A glutamate sits near the end of a helix in the colicin D immunity protein domain-containing protein from the Rhizobium/Agrobacterium group, its acidic side chain bordering a patch of alanines and other nonpolar residues. That surface is the target here, and the binder is a three-helix miniprotein of 76 residues.

Target sequence: MKKIDDLIASVQSIHGRYAAGRMERETVREWVLGLGGYPSPFAEALAIAMDWFRGKHDLDAEDLKTRDLAVLKAIAEAAET

Starting binder: MSEEERRELREFKRRIRKEAEKMSIEEIEEALEEVKEDLRRGSPKAFPYLLIALVILRMVYDAKLEERERRKGKKQ

Co-folded model of the target and the binder:
Amino acid sequence: MKKIDDLIASVQSIHGRYAAGRMERETVREWVLGLGGYPSPFAEALAIAMDWFRGKHDLDAEDLKTRDLAVLKAIAEAAET
Amino acid sequence: MSEEERRELREFKRRIRKEAEKMSIEEIEEALEEVKEDLRRGSPKAFPYLLIALVILRMVYDAKLEERERRKGKKQ
């Protein structure tokens, strides 16, 4: 069973590095899409966040990054719930 | 995140849990569908609140379903 506290720390680290321009979007996407093994109801919230990264978005790069960061923040906040 | 934002999120979590506990199973099902629809349309600022709402609504929903099943089992 995976620990949610470890996930929160990891997501916050990914968020910080991505916000700072130290990580490519594709790396963030692949990391998020590799998440799994968490219990309900968090698993359902995570699945929705993963759908964001799975889908195509008609946004310019800066708007896309803003939304990506919001989704990462949402994962962490949902996990803390 | 600022201290004010943390305070807002904590209060939101409290409020949603309190409201969800008053709701019927059917009302929670409707609320879950509304949250999912809002996630499809939502702005970046709303997304953390919507995912929190989803988690809390689902936690309360599961608890109410378990309670209903316990009552059915004990009466049979």
């Amino acid at each position: 069973m995976k620990k949610i506290d470890d996930l929160i720390a990891s997501v916050q680290s990914i968020h910080g590095r991505y916000a700072a321009g130290r990580m490519e979007r594709e790396t963030v996407r692949e990391w998020v899409l590799g998440l799994g093994g968490y219990p309900s109801p968090f698993a359902e919230a995570l699945a929705i966040a993963m759908d964001w990264f799975r889908g195509k978005h008609d946004l310019d790069a800066e708007d896309l990054k803003t939304r990506d960061l919001a989704v990462l923040k949402a994962i962490a906040e949902a996990a803390e719930t | 995140m600022s201290e004010e934002e943390r305070r807002e999120l904590r209060e939101f979590k409290r409020r949603i849990r309190k409201e969800a506990e008053k709701m019927s199973i059917e009302e929670i099902e409707e609320a879950l569908e509304e949250v999912k629809e809002d996630l499809r349309r939502g702005s970046p600022k709303a997304f953390p609140y919507l995912l929190i709402a989803l988690v809390i609504l689902r936690m309360v929903y599961d608890a109410k379903l378990e309670e209903r099943e316990r009552r059915k089992g004990k009466k049979q």

The glutamate is the target's E77. At the start, binder residues L9 and K13 meet it from helix 1, while helix 3 lies across the neighboring patch. All structures and outcomes here come from computed models judged at the interface, with nothing measured. Each round edits the best design so far.

Round 1: What happens with R6K, L9Y and K36R?

Result: Predicted binding is improved, and all three edits carry forward. On helix 1, Y9 keeps the leucine's contact with target E77 and also reaches target K73. On helix 2, K36 only grazed target I48, whereas R36 forms a salt bridge with target E44, which binder R58 gives up. Position 6 makes no lasting contact, so the other two edits are the likelier contributors.

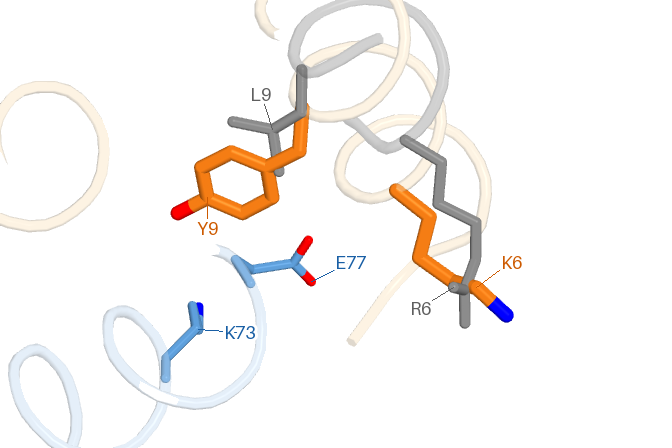
L9Y and R6K with target K73 and E77, showing old side chains in gray, new ones in orange and target residues in blue. Each close-up shows one of several predicted models, with close polar atoms joined by dashes; the text counts only contacts that most of the models share.

Round 2: How does the design fare with Y9F, L51T and I52T?

Result: Predicted binding is reduced, and the edits are dropped. On helix 3, L51 rested against target A45, I48 and A74, and I52 against target E77 and A78. The variant cannot be placed reliably, but small, polar threonines probably cover this greasy surface poorly.

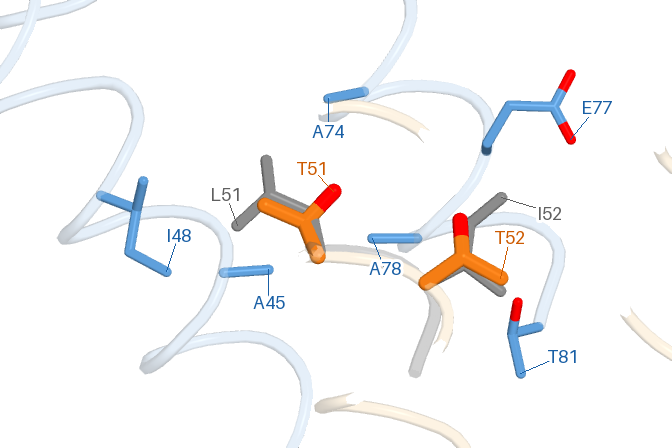
L51T and I52T with target A45, I48, A74, E77, A78 and T81.

Round 3: What do E5V, K13Q and R17Q do?

Result: They are predicted to destabilize the complex greatly, leaving no dependable pose. Helix 1 loses the charges that paired E5 with target K73 and K13 with target E77 and E80; R17 only brushed target T81. Losing those salt bridges is a plausible cause.

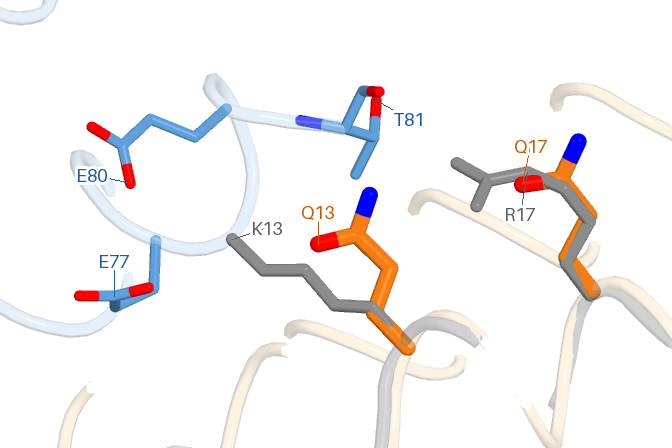
K13Q and R17Q, overlaid on the earlier pose, with target E77, E80 and T81.

Round 4: What about R17L, L39V and L54K?

Result: Predicted binding is sharply reduced, and the binder's placement becomes uncertain. Binder L39 lay against target I48, and L54 against target E44 and A45. Lysine might seem a match for that glutamate, but burying its charge beside the alanine could be costly. The other edits may share the blame.

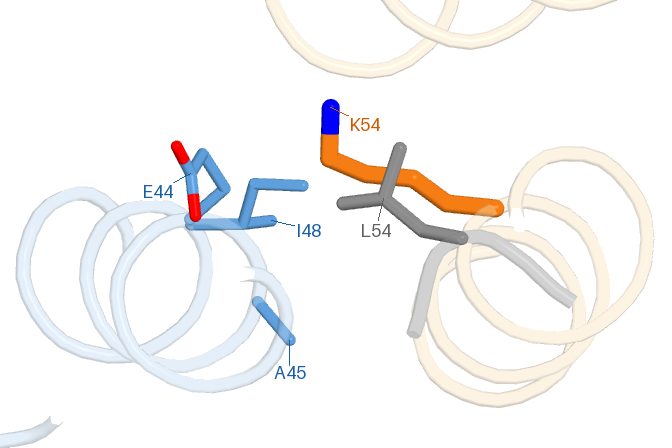
L54K with target E44, A45 and I48.

Round 5: Where do Y9F, P44L and I52V lead?

Result: Predicted binding is essentially unchanged, so the edits are not kept. Binder F9 and V52 still touch target E77, though they let go of target K73 and A78 respectively, and L44 takes over the proline's contact with target R67. Since Y9F is tolerated here, the threonines look more responsible for round 2.

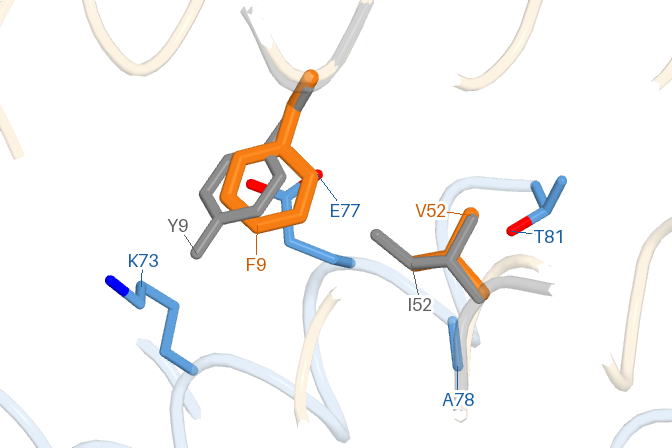
I52V and Y9F with target K73, E77, A78 and T81.

Round 6: What is the effect of P44I with V55F?

Result: The pair is predicted to destabilize the complex severely, and no trustworthy pose emerges. Binder V55 nestled against target F42 and A78, where a phenyl ring may not fit. Position 44 has already accepted leucine, although the branching of isoleucine could matter there too.

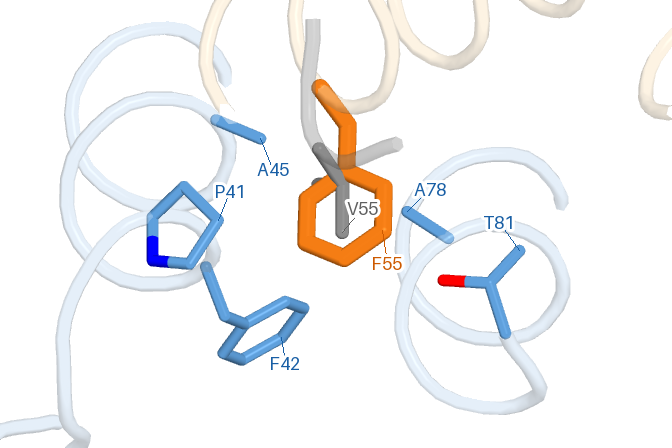
V55F with target P41, F42, A45, A78 and T81.

Round 7: How do K13E, P44D and L54V play out?

Result: Predicted binding is greatly reduced. There is no reliable structure to inspect, but K13E puts a negative charge where lysine paired with target E77 and E80, so repulsion is likely. The other edits may also disturb packing against target R67, E44 and A45.

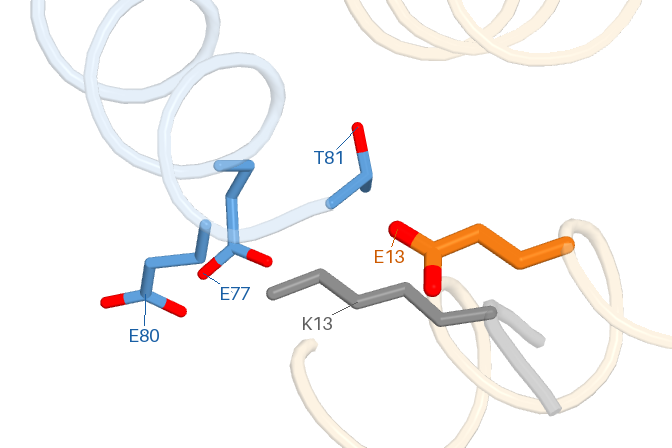
K13E with target E77, E80 and T81.

Round 8: What follows from K13N and I52F?

Result: The complex is predicted to be strongly destabilized, with its arrangement left in doubt. Asparagine is short and neutral, so it cannot replace the salt bridges of binder K13. Phenylalanine may meanwhile crowd the spot against target E77 and A78 that I52 occupied.

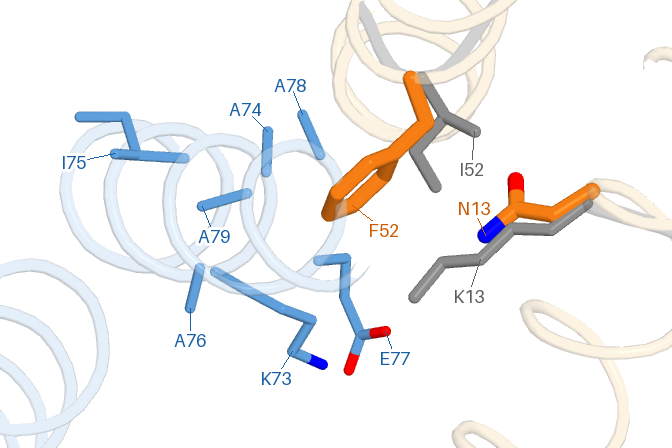
K13N and I52F, overlaid on the earlier pose, with target residues K73 through A79.

Round 9: What do R36K, E37K and E69R bring?

Result: Predicted binding stays about the same, and the best design so far stands. Going back to lysine at binder position 36 removes its salt bridge to target E44, but binder R58 picks one up, which may compensate. Binder positions 37 and 69 have no persistent target contact before or after.

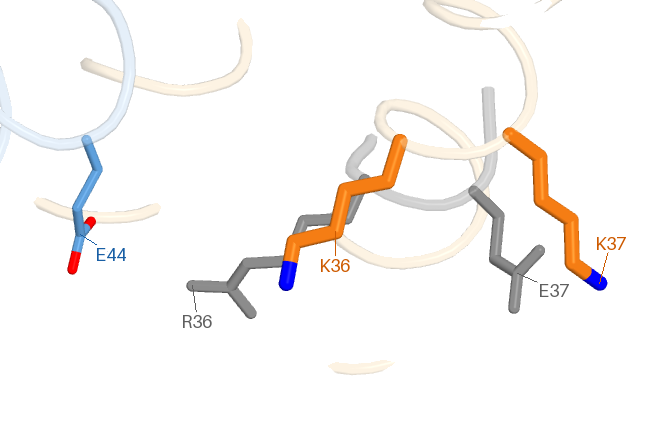
R36K and E37K with target E44.

Round 10: How does the binder respond to E5K, R17A and R58F?

Result: Predicted binding is much reduced, without a credible pose. E5K turns the partner of target K73 into a like charge. On helix 3, R58 hydrogen-bonded to target S40 and leaned on target P41, and phenylalanine cannot supply that hydrogen bond. Either change could contribute, as could R17A.

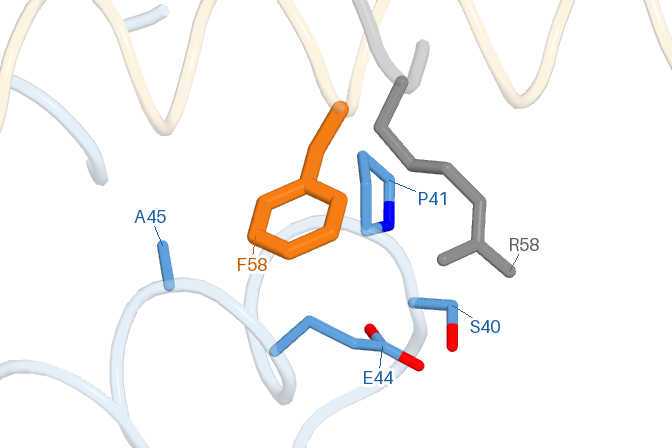
R58F with target S40, P41, E44 and A45.

Round 11: What comes of E5R, R58E and D62N?

Result: These edits are predicted to destabilize the complex greatly. Binder R58 and D62 both hydrogen-bonded to target S40, and their replacements cannot be located with confidence. Repulsion is a reasonable guess, with R5 near target K73 and E58 near target E44.

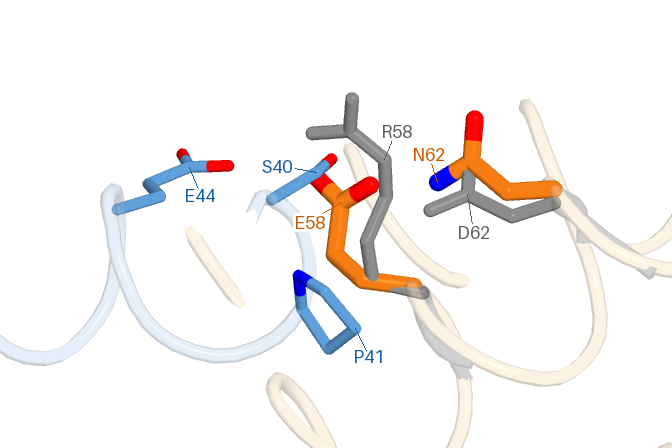
R58E and D62N, overlaid on the earlier pose, with target S40, P41 and E44.

Round 12: What about M1S and F47L?

Result: Predicted binding is greatly improved, making this the best design so far. On helix 3, F47 touched target I48 and V71, while L47 settles against target A70 and V71. Nearby, binder G42 regains a backbone hydrogen bond to target R67, and binder P48 meets target K73. The smaller, more flexible leucine may let this end of the helix seat better. However, M1S, which removes a contact with target K73, arrives with it, so neither edit can claim sole credit.

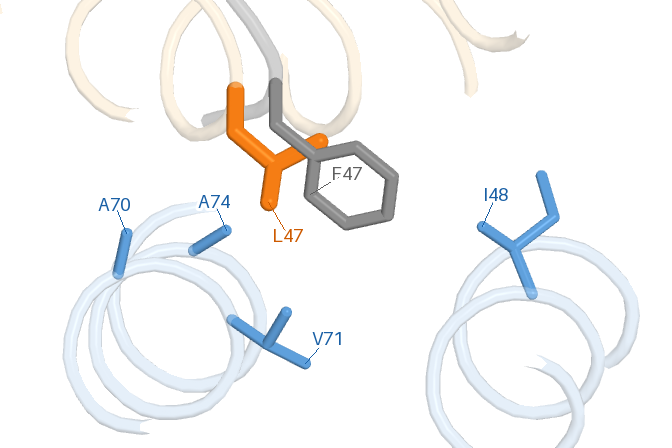
F47L with target I48, A70, V71 and A74.

Round 13: What happens with K13R and L39A?

Result: The pair is predicted to stabilize the complex, and both edits are kept. R13 preserves the lysine's salt bridge to target E77 and its hydrogen bond to that residue's backbone, then adds packing and a hydrogen bond with target T81. Arginine's broad, charged tip is well suited to serving several partners. On helix 2, A39 rests on target I48, which leucine had been only grazing, and its backbone hydrogen-bonds to target R67. A closer approach there may also help.

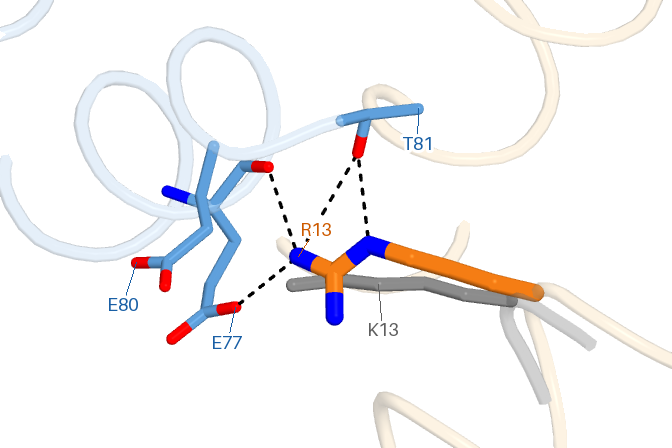
K13R with target E77, E80 and T81.

Round 14: How do P44H and L51F fare?

Result: Predicted binding is effectively unchanged, and neither edit is retained. Binder H44 touches target T66 just as proline did. F51 keeps the leucine's contacts with target A45, I48 and A74 and extends to target A49 and A78. The patch evidently has room for a ring, though the contacts do not explain why wider coverage brings no gain.

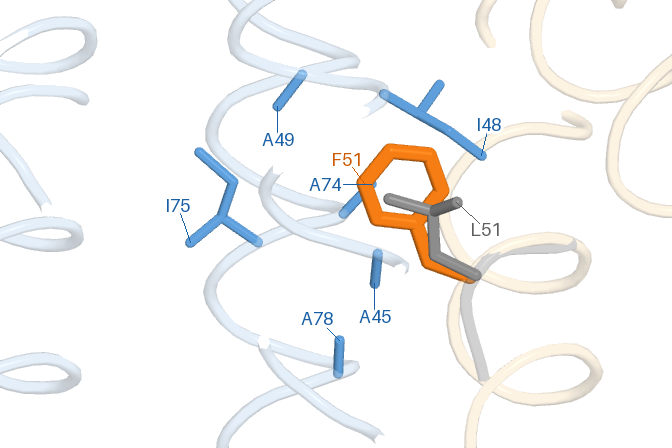
L51F with target A45, I48, A49, A74, I75 and A78.

Round 15: What is the effect of R41Y and I52G?

Result: Predicted binding is steeply reduced. Binder I52 pressed against target E77, while glycine merely skims target T81, and binder R13 loses its hydrogen bond to the E77 backbone. Glycine probably leaves a gap and loosens helix 3. R41Y also removes a faint contact with target R67.

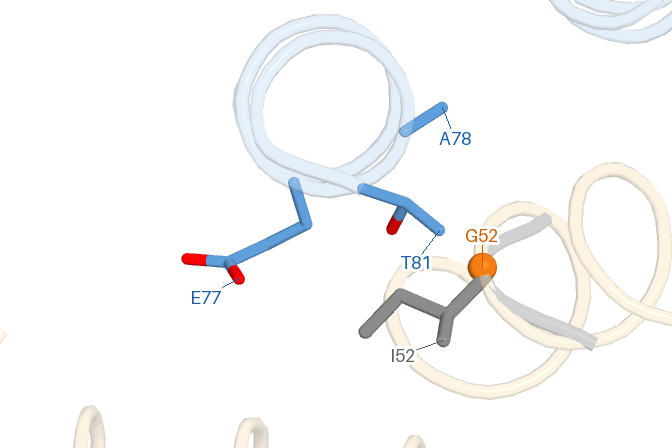
I52G with target E77, A78 and T81.

Round 16: Where do E5L and L54A lead?

Result: They leave predicted binding about level and are set aside. L5 gives up the salt bridge to target K73, and A54 keeps contact with target A45 but not E44. New contacts, including a salt bridge from binder R40 to target D51, may offset this. The charge at position 5 appears dispensable, which shifts suspicion in round 3 toward K13Q.

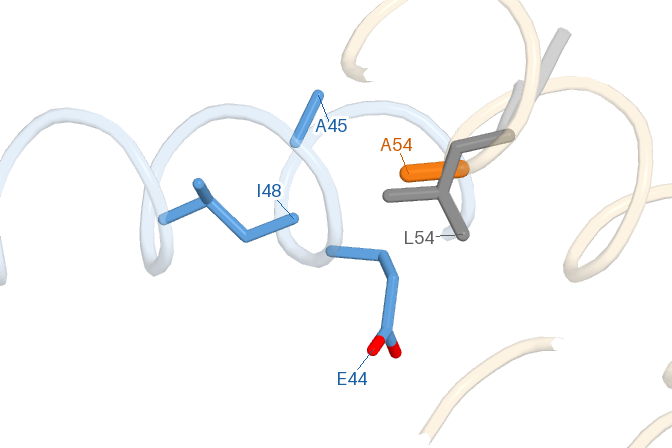
L54A with target E44, A45 and I48.

Round 17: What do Y9T and R13Q do?

Result: They are predicted to destabilize the complex substantially. T9 hardly reaches target E77. Q13 still hydrogen-bonds to that residue's backbone, but loses the salt bridge and the hydrogen bond to target T81. The binder shifts, and its A39 and G42 lose their backbone bonds to target R67, suggesting that the grip of helix 1 helps position the rest.

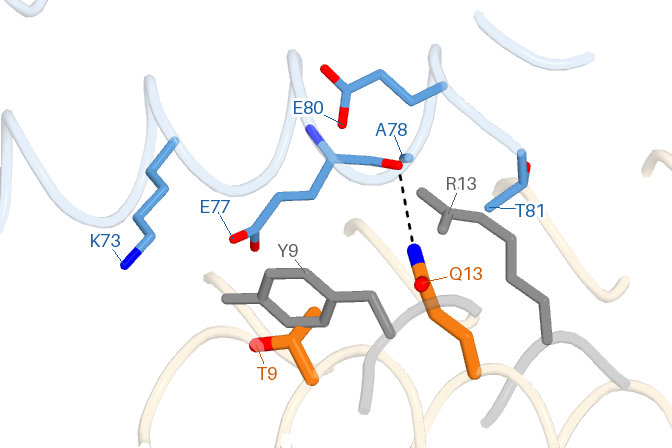
R13Q and Y9T with target K73, E77, A78, E80 and T81.

Round 18: What comes of P48V, L51M and D62E?

Result: Predicted binding is about unchanged, so the best design so far stays. Binder V48 adds target E77 to the proline's contacts with K73 and A74, M51 covers the same residues as leucine, and E62 reaches target S40 with a hydrogen bond. Each edit preserves the nonpolar or acidic character of its position, which may explain the tolerance.

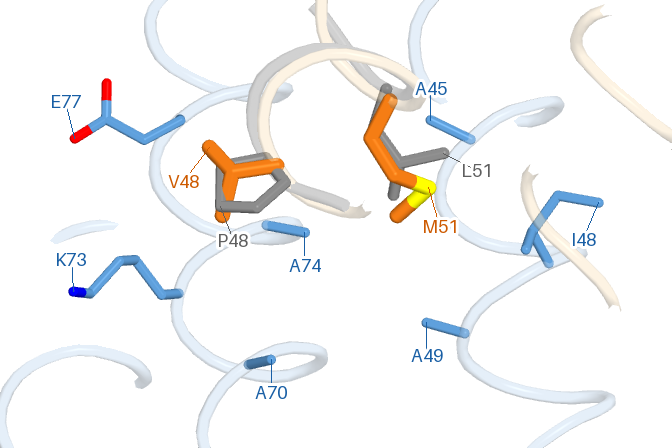
L51M and P48V with target A45, I48, A49, A70, K73, A74 and E77.

Round 19: How does the design fare with E5R, R41T and L51K?

Result: Predicted binding is heavily reduced, and the binder adopts a different pose. K51 abandons target A45, I48 and A74, instead touching target P41 and hydrogen-bonding to the backbone of target A78 and T81. The nonpolar patch probably cannot accommodate its charge. R5 also loses the salt bridge to target K73, and T41 a light touch on target R67.

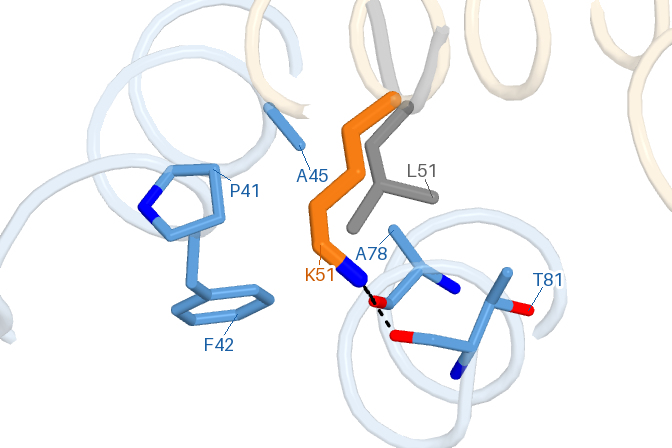
L51K, with the old binder overlaid on the new pose, beside target P41, F42, A45, A78 and T81.

The overall best design is the one from round 13, carrying M1S, R6K, L9Y, K13R, K36R, L39A and F47L. Its predicted binding is greatly improved over the start, and its interface is modelled with confidence.

Final binder: SSEEEKREYREFRRRIRKEAEKMSIEEIEEALEEVREDARRGSPKALPYLLIALVILRMVYDAKLEERERRKGKKQ

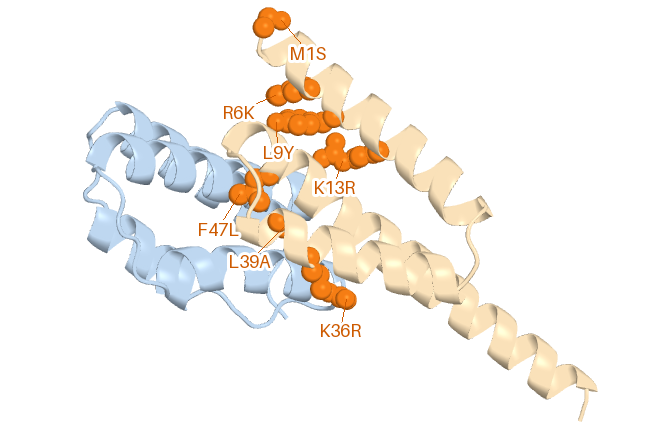
The whole final complex, with the target in pale blue, the binder in pale orange and side chains that differ from the start as orange spheres.

The predictions favor a binder that surrounds target E77. That means a long, positive side chain at position 13, with arginine also reaching target T81, supported by an aromatic residue at 9 and isoleucine or valine at 52. Every variant lacking the positive charge at 13 fares far worse, although each carries other edits too.

Along helix 3, they favor nonpolar side chains of fitting size: leucine at 47 against target V71, leucine, methionine or phenylalanine at 51 over target A45, I48 and A74, and valine at 55. Alanine at binder position 39 and glycine at 42 accompany backbone hydrogen bonds to target R67, while arginine at 58 suits target P41 and E44. Binder position 44 accepts proline, leucine or histidine, and 54 accepts leucine or alanine.

What to avoid is inferred from combined edits: polar or charged residues at 51, lysine at 54, glycine at 52, bulky rings at 52 or 55, and like charges facing target E44, K73 or E77.